Side-chain swaps in a minibinder against a polyhydroxyalkanoic acid system family protein

The target was a polyhydroxyalkanoic acid system family protein from Metallibacterium sp.

Target sequence: MPTIDISRVHSLPAPQARATIDQVAAALRTRFALQTAWQGDVLHFRRGGVEGGITLEVGQVHIHAELGLLLGFMQPTIEAEIRRQLDQHFGAAI

Starting binder sequence: SKFEREFEQLVKNLEDDLDFMQFIVEQEFKEAGLPNSEAEKAAMARLEELFFEKLEKESKKLIERHEKGEFKQ

Computed backbone of the complex, before any changes:
Amino acid sequence: MPTIDISRVHSLPAPQARATIDQVAAALRTRFALQTAWQGDVLHFRRGGVEGGITLEVGQVHIHAELGLLLGFMQPTIEAEIRRQLDQHFGAAI
Amino acid sequence: SKFEREFEQLVKNLEDDLDFMQFIVEQEFKEAGLPNSEAEKAAMARLEELFFEKLEKESKKLIERHEKGEFKQ
Repeated sequence: MPTIDISRVHSLPAPQARATIDQVAAALRTRFALQTAWQGDVLHFRRGGVEGGITLEVGQVHIHAELGLLLGFMQPTIEAEIRRQLDQHFGAAI
Repeated sequence: SKFEREFEQLVKNLEDDLDFMQFIVEQEFKEAGLPNSEAEKAAMARLEELFFEKLEKESKKLIERHEKGEFKQ
């Protein structure tokens, strides 16, 4: 099963990091037609073909996603959009 | 049967994948200013070809498992 694992360091206090994750999630919901819900420190997302979560951690955010078998062809496209949203909201990785 | 349930699940999973890919492609063409273009239609047709190729490949694996008795009740 194709998987995505992307981490981004940040220096935001936890409340601001959580709000920023909400902004990333809103953009991804629109782009990928996802359903999302918080459960503890993880914002879960799901639709047919993909499921995963955005985890709020101290000093970083981690996105894990599992893609359906056919979506391996589009994994680079999906990862690029996730990285674009992280860069826009958490700042570009070096 | 278990085989029939697993085949139905395989089809459903691949249909969900195709639907998501088609949604992504539609958005990409819309953003490029080319909604409903011949290029978009060609891309959609290519996605359907990939779907059927993958379904055939995965179906053969499932049939092989059935022939080995993995679905006996």

Every structure and binding effect described here was computed, and none was measured.

1. Phe20Leu, in the binder's first helix, was predicted to be advantageous. The phenylalanine had rested against target Phe32, Arg47, Val50 and Leu71, and leucine kept all of these except Val50. Binder Ile24 also lost touch with target Ile78. Lost contacts hardly explained a gain, but the smaller side chain may have fitted this largely hydrophobic site more comfortably. The variant became the parent, the design on which further swaps were made.

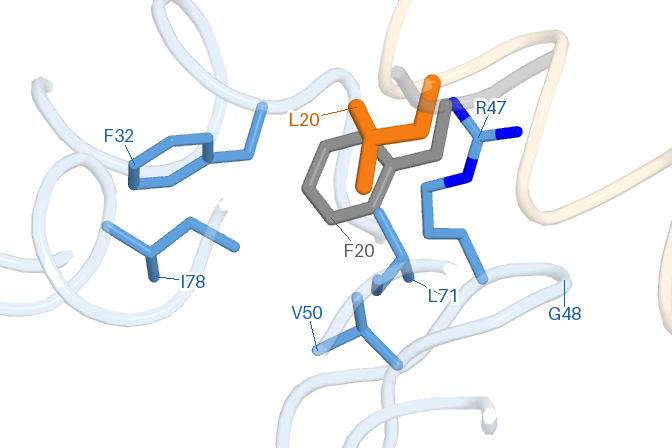
Phe20Leu, with the old side chain in gray, the new one in orange, and target Phe32, Arg47, Gly48, Val50, Leu71 and Ile78 in blue. Only one of the repeated predictions is pictured each time, with dashes for its possible hydrogen bonds; the text counts only contacts that most of the models share.

2. Glu31Asp, further along the same helix, was predicted to be tolerated, with no clear change. Both acids formed a salt bridge with target Arg31, which suggested that the pairing could accommodate a side chain one carbon shorter. The parent kept its glutamate.

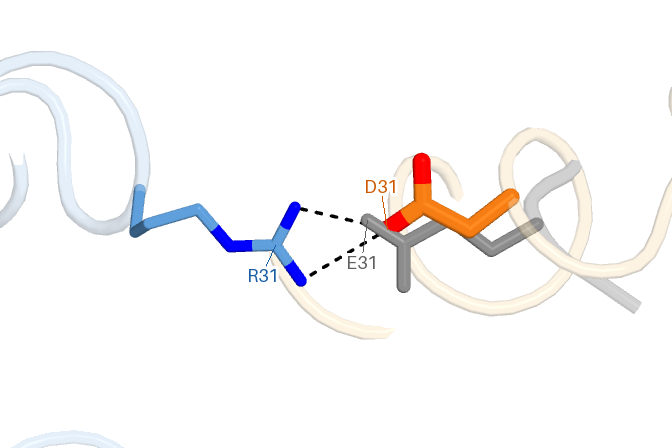
Glu31Asp beside target Arg31.

3. The prediction for Glu28Gln, also in the first helix, was that it would be damaging. Either side chain only grazed target Thr77, so the contacts offered no explanation. The negative charge may have mattered over a longer range, and the swap was dropped.

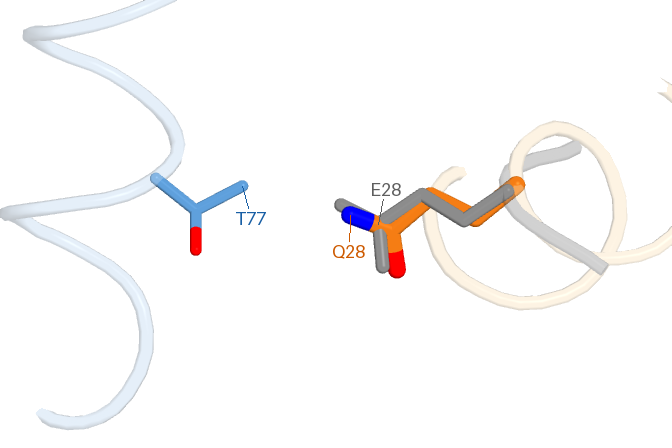
Glu28Gln beside target Thr77.

4. Lys72Asn, in the loop at the binder's C-terminal end, came out as neutral in the prediction. Neither residue made lasting contact with the target. Elsewhere, the salt bridge from binder Asp19 to target Arg47 disappeared at no evident cost, a hint that it contributed little. The parent was unchanged.

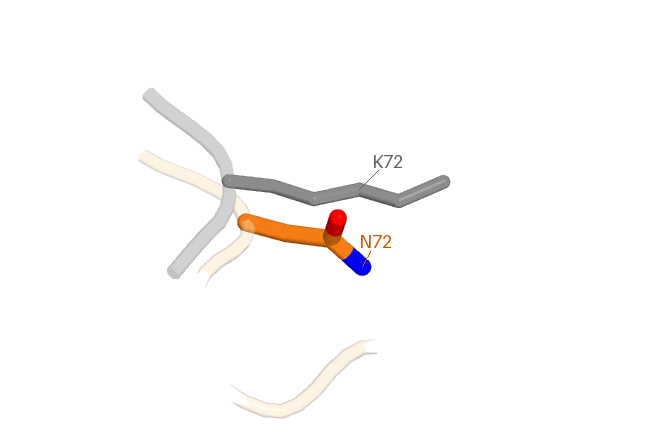
Lys72Asn, with no target residue near enough to be drawn.

5. Leu20Ile was predicted to be severely damaging. Isoleucine still met target Arg47 and Leu71, but it gave up Phe32 and lay against Gly49 and Val50 instead. Binder Asp17 gained a hydrogen bond to the backbone of target Leu71, while binder Glu58 came away from target Leu69. Since the two side chains are isomers, shape was the likely cause: isoleucine branches closer to the backbone, which may have kept it from reaching the target's aromatic ring. Leucine stayed.

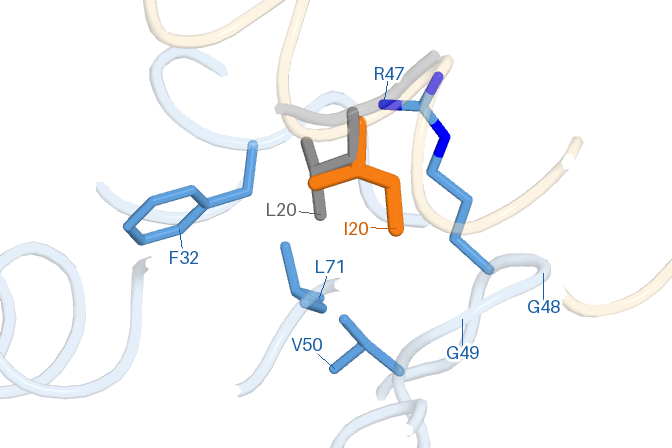
Leu20Ile among target Phe32, Arg47, Gly48, Gly49, Val50 and Leu71.

6. Taken together, Gln27Asn/Lys30Arg/Glu31Asp/Phe52Asp were predicted to be advantageous. In the first helix, Asn27 brushed target Thr30 and Arg31, where glutamine had made no stable contact, and Asp31 preserved the salt bridge to target Arg31. Binder positions 30 and 52, the latter in the second helix, had no lasting target partner before or after. The bridge from binder Asp19 to target Arg47 was lost. These changes did not account for the gain, and no single swap could be credited, although Glu31Asp alone had been neutral. All four entered the new parent.

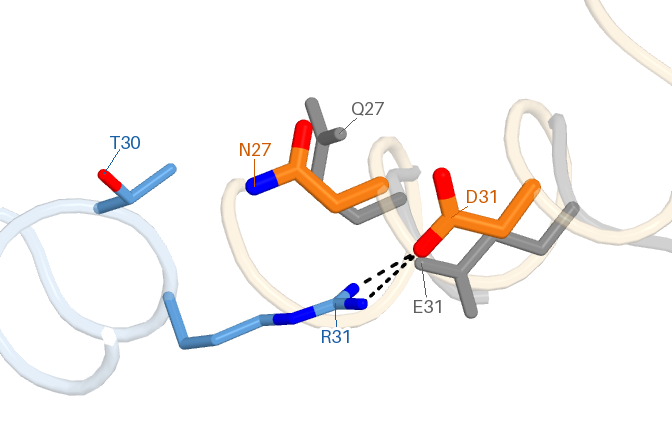
Glu31Asp and Gln27Asn beside target Thr30 and Arg31.

7. Asp17Met, in the first helix, was computed to be highly damaging. Aspartate had nestled against target Gly68, Leu70 and Leu71 while hydrogen bonding to the backbone of Leu69 and Leu70. Methionine kept that packing and added target Gly49, and binder Lys54 settled against target Leu69, but the hydrogen bonds vanished. A carboxylate suits the free backbone NH groups at the start of a helix, and extra nonpolar contact was apparently no substitute. The swap was discarded.

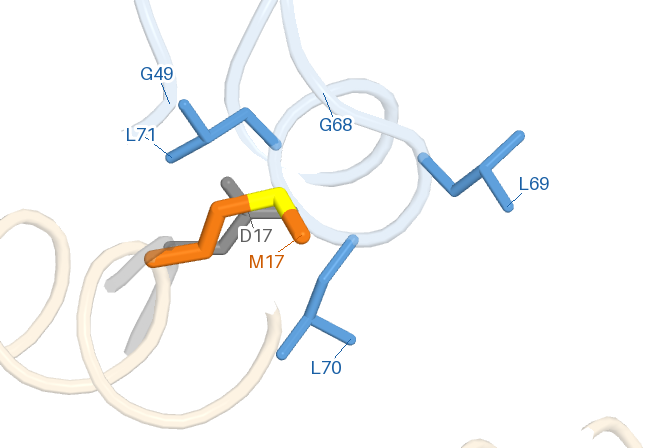
Asp17Met with target Gly49, Gly68, Leu69, Leu70 and Leu71.

8. Leu20Ile, made this time on the parent from round 6, was again predicted to be severely damaging. Isoleucine held on to target Arg47 and Leu71 and lost Phe32. A backbone hydrogen bond between binder Asp16 and target Arg47 also went, although binder Asp17 gained a bond to the backbone of target Leu71 and binder Asp19 regained its bridge to target Arg47. Losing target Phe32 was common to both isoleucine rounds, which strengthened the inference that this contact mattered. The parent retained Leu20.

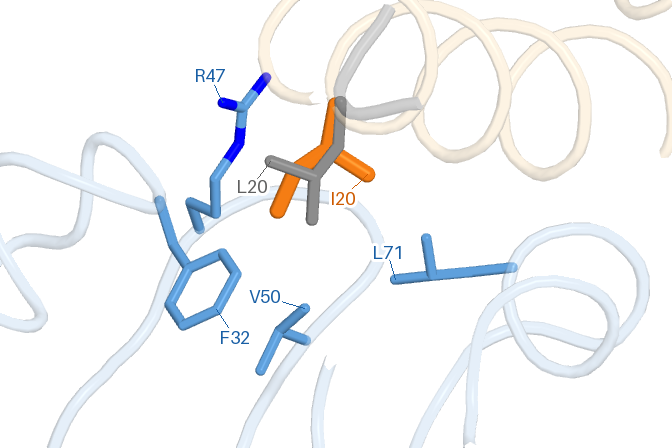
Leu20Ile with target Phe32, Arg47, Val50 and Leu71.

9. Leu14Phe, in the first helix, was predicted to be tolerated. Leucine had only skimmed target Leu70, whereas the larger ring lay against both Leu69 and Leu70. In addition, binder Asp17 bonded to the backbone of target Leu71, binder Asp19 paired with target Arg47, and binder Ile24 reached target Ile78. The extra contacts brought no clear benefit, for reasons they did not reveal, and the swap was not kept.

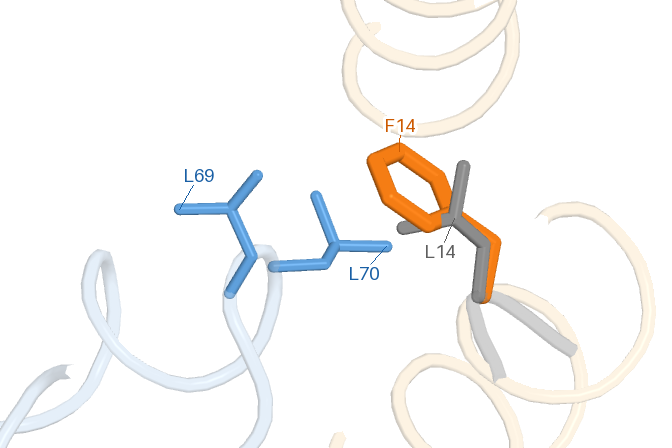
Leu14Phe beside target Leu69 and Leu70.

10. The combination Asp19Glu/Leu20Phe/Val25Ile/Glu38Ala was damaging in the prediction. Binder position 19 remained at the fringe of target Arg47, and position 38, in the second helix, stayed off the interface. Phe20 recovered target Val50, and Ile25 pressed on target Met74, which valine had scarcely reached. Binder Ile24 picked up target Ile78, while the backbone hydrogen bond between binder Asp16 and target Arg47 was lost. Reversing round 1 plausibly contributed, as might the added bulk at position 25, but this round could not separate the causes. None of the swaps went forward.

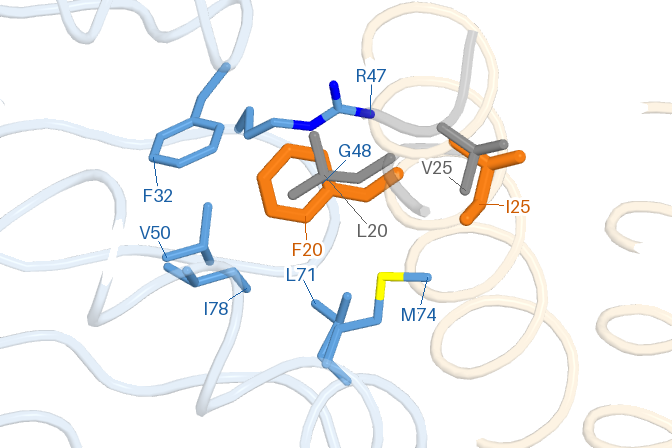
Leu20Phe and Val25Ile with target Phe32, Arg47, Gly48, Val50, Leu71, Met74 and Ile78.

11. For Asp31Pro, the predicted effect was strongly damaging. The salt bridge to target Arg31 disappeared, proline found no stable partner, and binder Asp16 lost its backbone hydrogen bond with target Arg47. Proline lacks both the charge and the backbone NH that a helix uses, so it may have disturbed the first helix as well as removing an ion pair. Aspartate was retained.

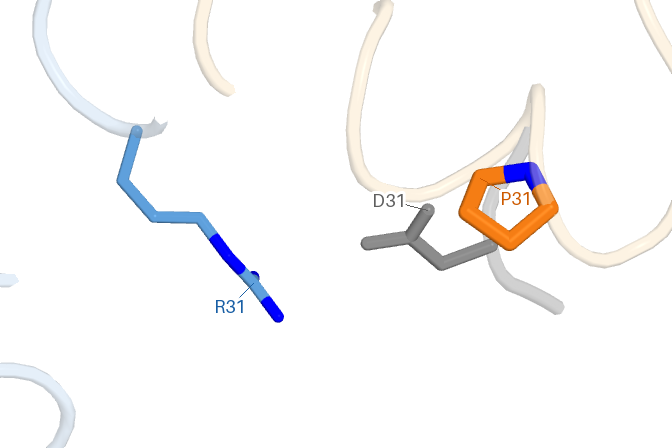
Asp31Pro beside target Arg31.

12. Lys54Leu, in the second helix, was predicted to be advantageous. The parent's lysine had made only glancing contact with target Leu69, Leu70 and Phe73, whereas leucine sat against Leu69 and Leu70. Binder Asp17 also added a hydrogen bond to the backbone of target Leu71, though that bond had appeared in neutral and damaging variants too. The likelier explanation was that a nonpolar side chain covered the target's leucines better than a flexible, charged one. This variant became the parent.

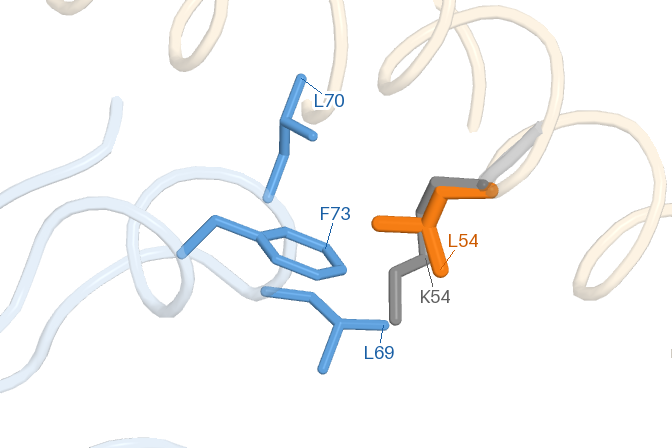
Lys54Leu with target Leu69, Leu70 and Phe73.

13. Asp17Lys/Glu28Asn/Phe51Tyr/Glu58Met was modelled as severely damaging. The variant could not be placed reliably on the target, so its contacts were unknown. In the parent, Asp17 had bonded to the backbone of target Leu69, Leu70 and Leu71, and Glu28 had grazed target Thr77. From the second helix, Phe51 had leaned on target Leu70 and Glu58 on target Leu69. Lysine's side chain cannot accept those hydrogen bonds, so position 17 was a natural suspect after round 7, but removing the acid at position 28 had also hurt before. The whole set was dropped.

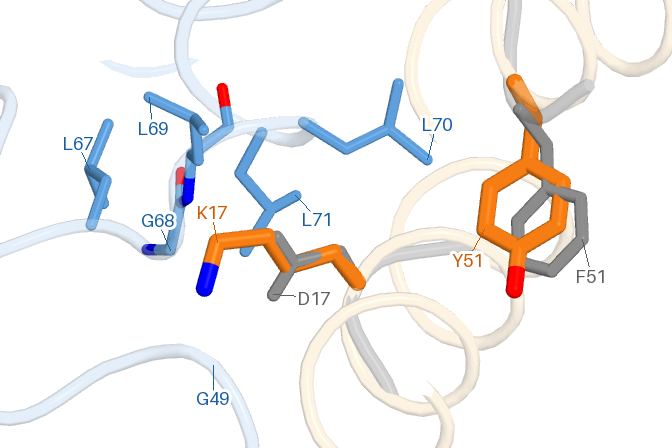
Asp17Lys and Phe51Tyr laid onto the earlier design's pose, with target Gly49, Leu67, Gly68, Leu69, Leu70 and Leu71.

14. On its own, Asp19Glu was predicted to be tolerated. The longer acid, like the shorter, made only marginal contact with target Arg47. This fitted the earlier hint that the pairing was dispensable, and made the swap an unlikely sole cause of the loss in round 10. The parent stayed as it was.

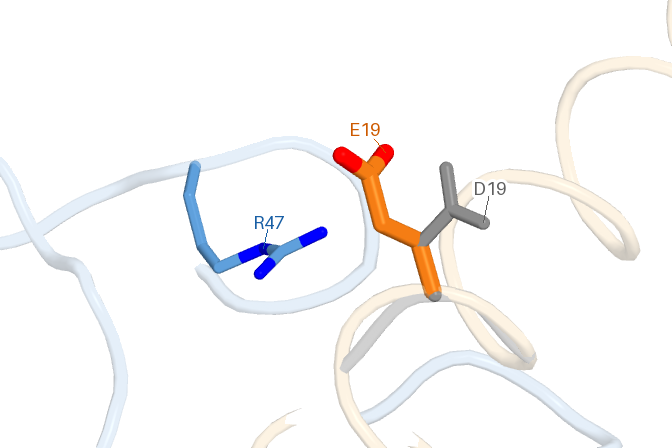
Asp19Glu beside target Arg47.

15. Phe23Tyr, in the first helix, was neutral by prediction. In the parent the ring had lain against target Arg31, while tyrosine lay against target Phe32 and Ala33 and hydrogen bonded to the backbone of Thr30. The new contacts may simply have balanced the lost one and the cost of taking a hydroxyl out of water. Phenylalanine remained.

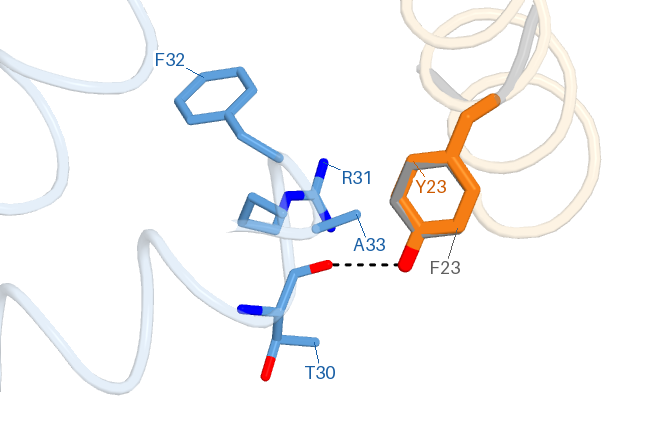
Phe23Tyr with target Thr30, Arg31, Phe32 and Ala33.

16. Val25Leu, in the first helix, was predicted to be damaging. Leucine made fuller contact with target Met74 than valine had. Binder Ile24 and Leu54 reached target Ile78 and Phe73 respectively, and binder Glu28 hydrogen bonded to target Thr77. In exchange, binder Asp16 lost both its backbone hydrogen bond with target Arg47 and its contact with Gly48, and binder Phe51 left target Leu70. The larger side chain may have shifted the binder, tightening one region while loosening another, a reading that also fitted isoleucine in round 10. Valine was kept.

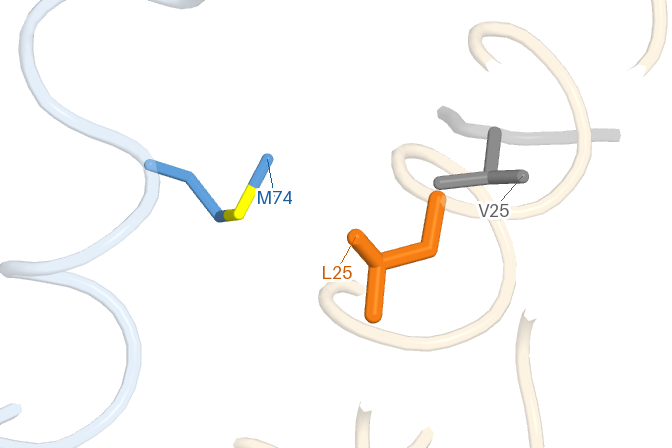
Val25Leu beside target Met74.

17. Glu56Ala, in the second helix, was computed to be tolerated, with no clear gain. Neither side chain engaged the target steadily, and alanine is well suited to helices, so probably little changed at the interface. The swap was not adopted.

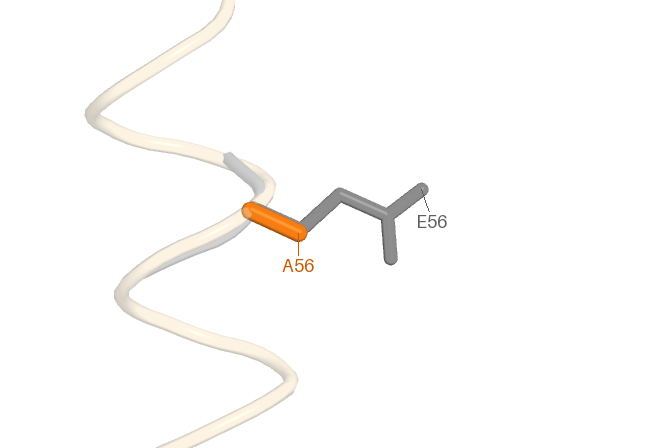
Glu56Ala, with no target residue close enough to be shown.

The best design overall was the parent made in round 12, which carried Phe20Leu/Gln27Asn/Lys30Arg/Glu31Asp/Phe52Asp/Lys54Leu. It was predicted to be far better than the starting binder, and its interface was modelled with confidence.

Final binder sequence: SKFEREFEQLVKNLEDDLDLMQFIVENEFRDAGLPNSEAEKAAMARLEELFDELLEKESKKLIERHEKGEFKQ

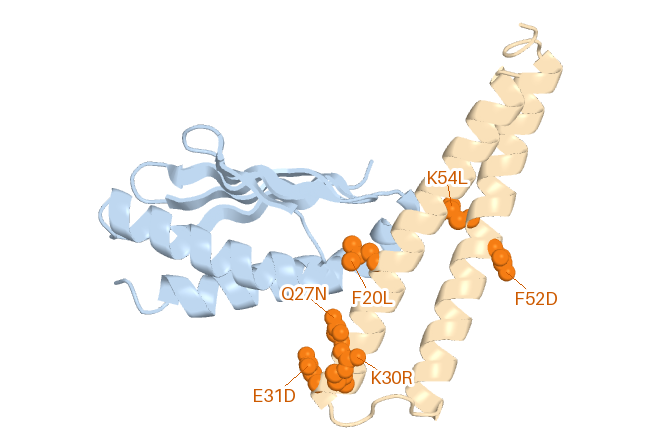
The final complex, with the target in pale blue, the binder in pale orange and the side chains that differ from the start as orange spheres.

The predictions favored a binder that combined a few well-placed polar groups with closely fitted hydrophobic ones. Binder Asp17 offered a short carboxylate to the backbone of target Leu69, Leu70 and Leu71, and binder Asp16 engaged target Arg47 and Gly48. At binder position 31, either acid served to pair with target Arg31. Binder position 20 did best as leucine, against target Phe32, Arg47 and Leu71, and position 54 did better as leucine than as lysine, against target Leu69 and Leu70.

Around these, binder Met21, Ile24, Leu50 and Phe51 covered the nonpolar surface formed by target Phe32, Leu70, Leu71, Phe73 and Met74, and binder Glu58 rested on target Leu69. Like Asp16, none of them was varied alone, so their preferences remained open. Binder position 23 accepted either phenylalanine or tyrosine, and the single swaps at positions 14, 19, 56 and 72 made little difference.

The predictions disfavored giving up the binder's aspartate at 17, and placing isoleucine or, less severely, phenylalanine at 20. They also went against leucine at 25, glutamine at 28 and proline at 31. Added contacts alone were a poor guide, and the favored designs kept both the hydrogen bonds from binder Asp17 and the fit of binder Leu20 against target Phe32.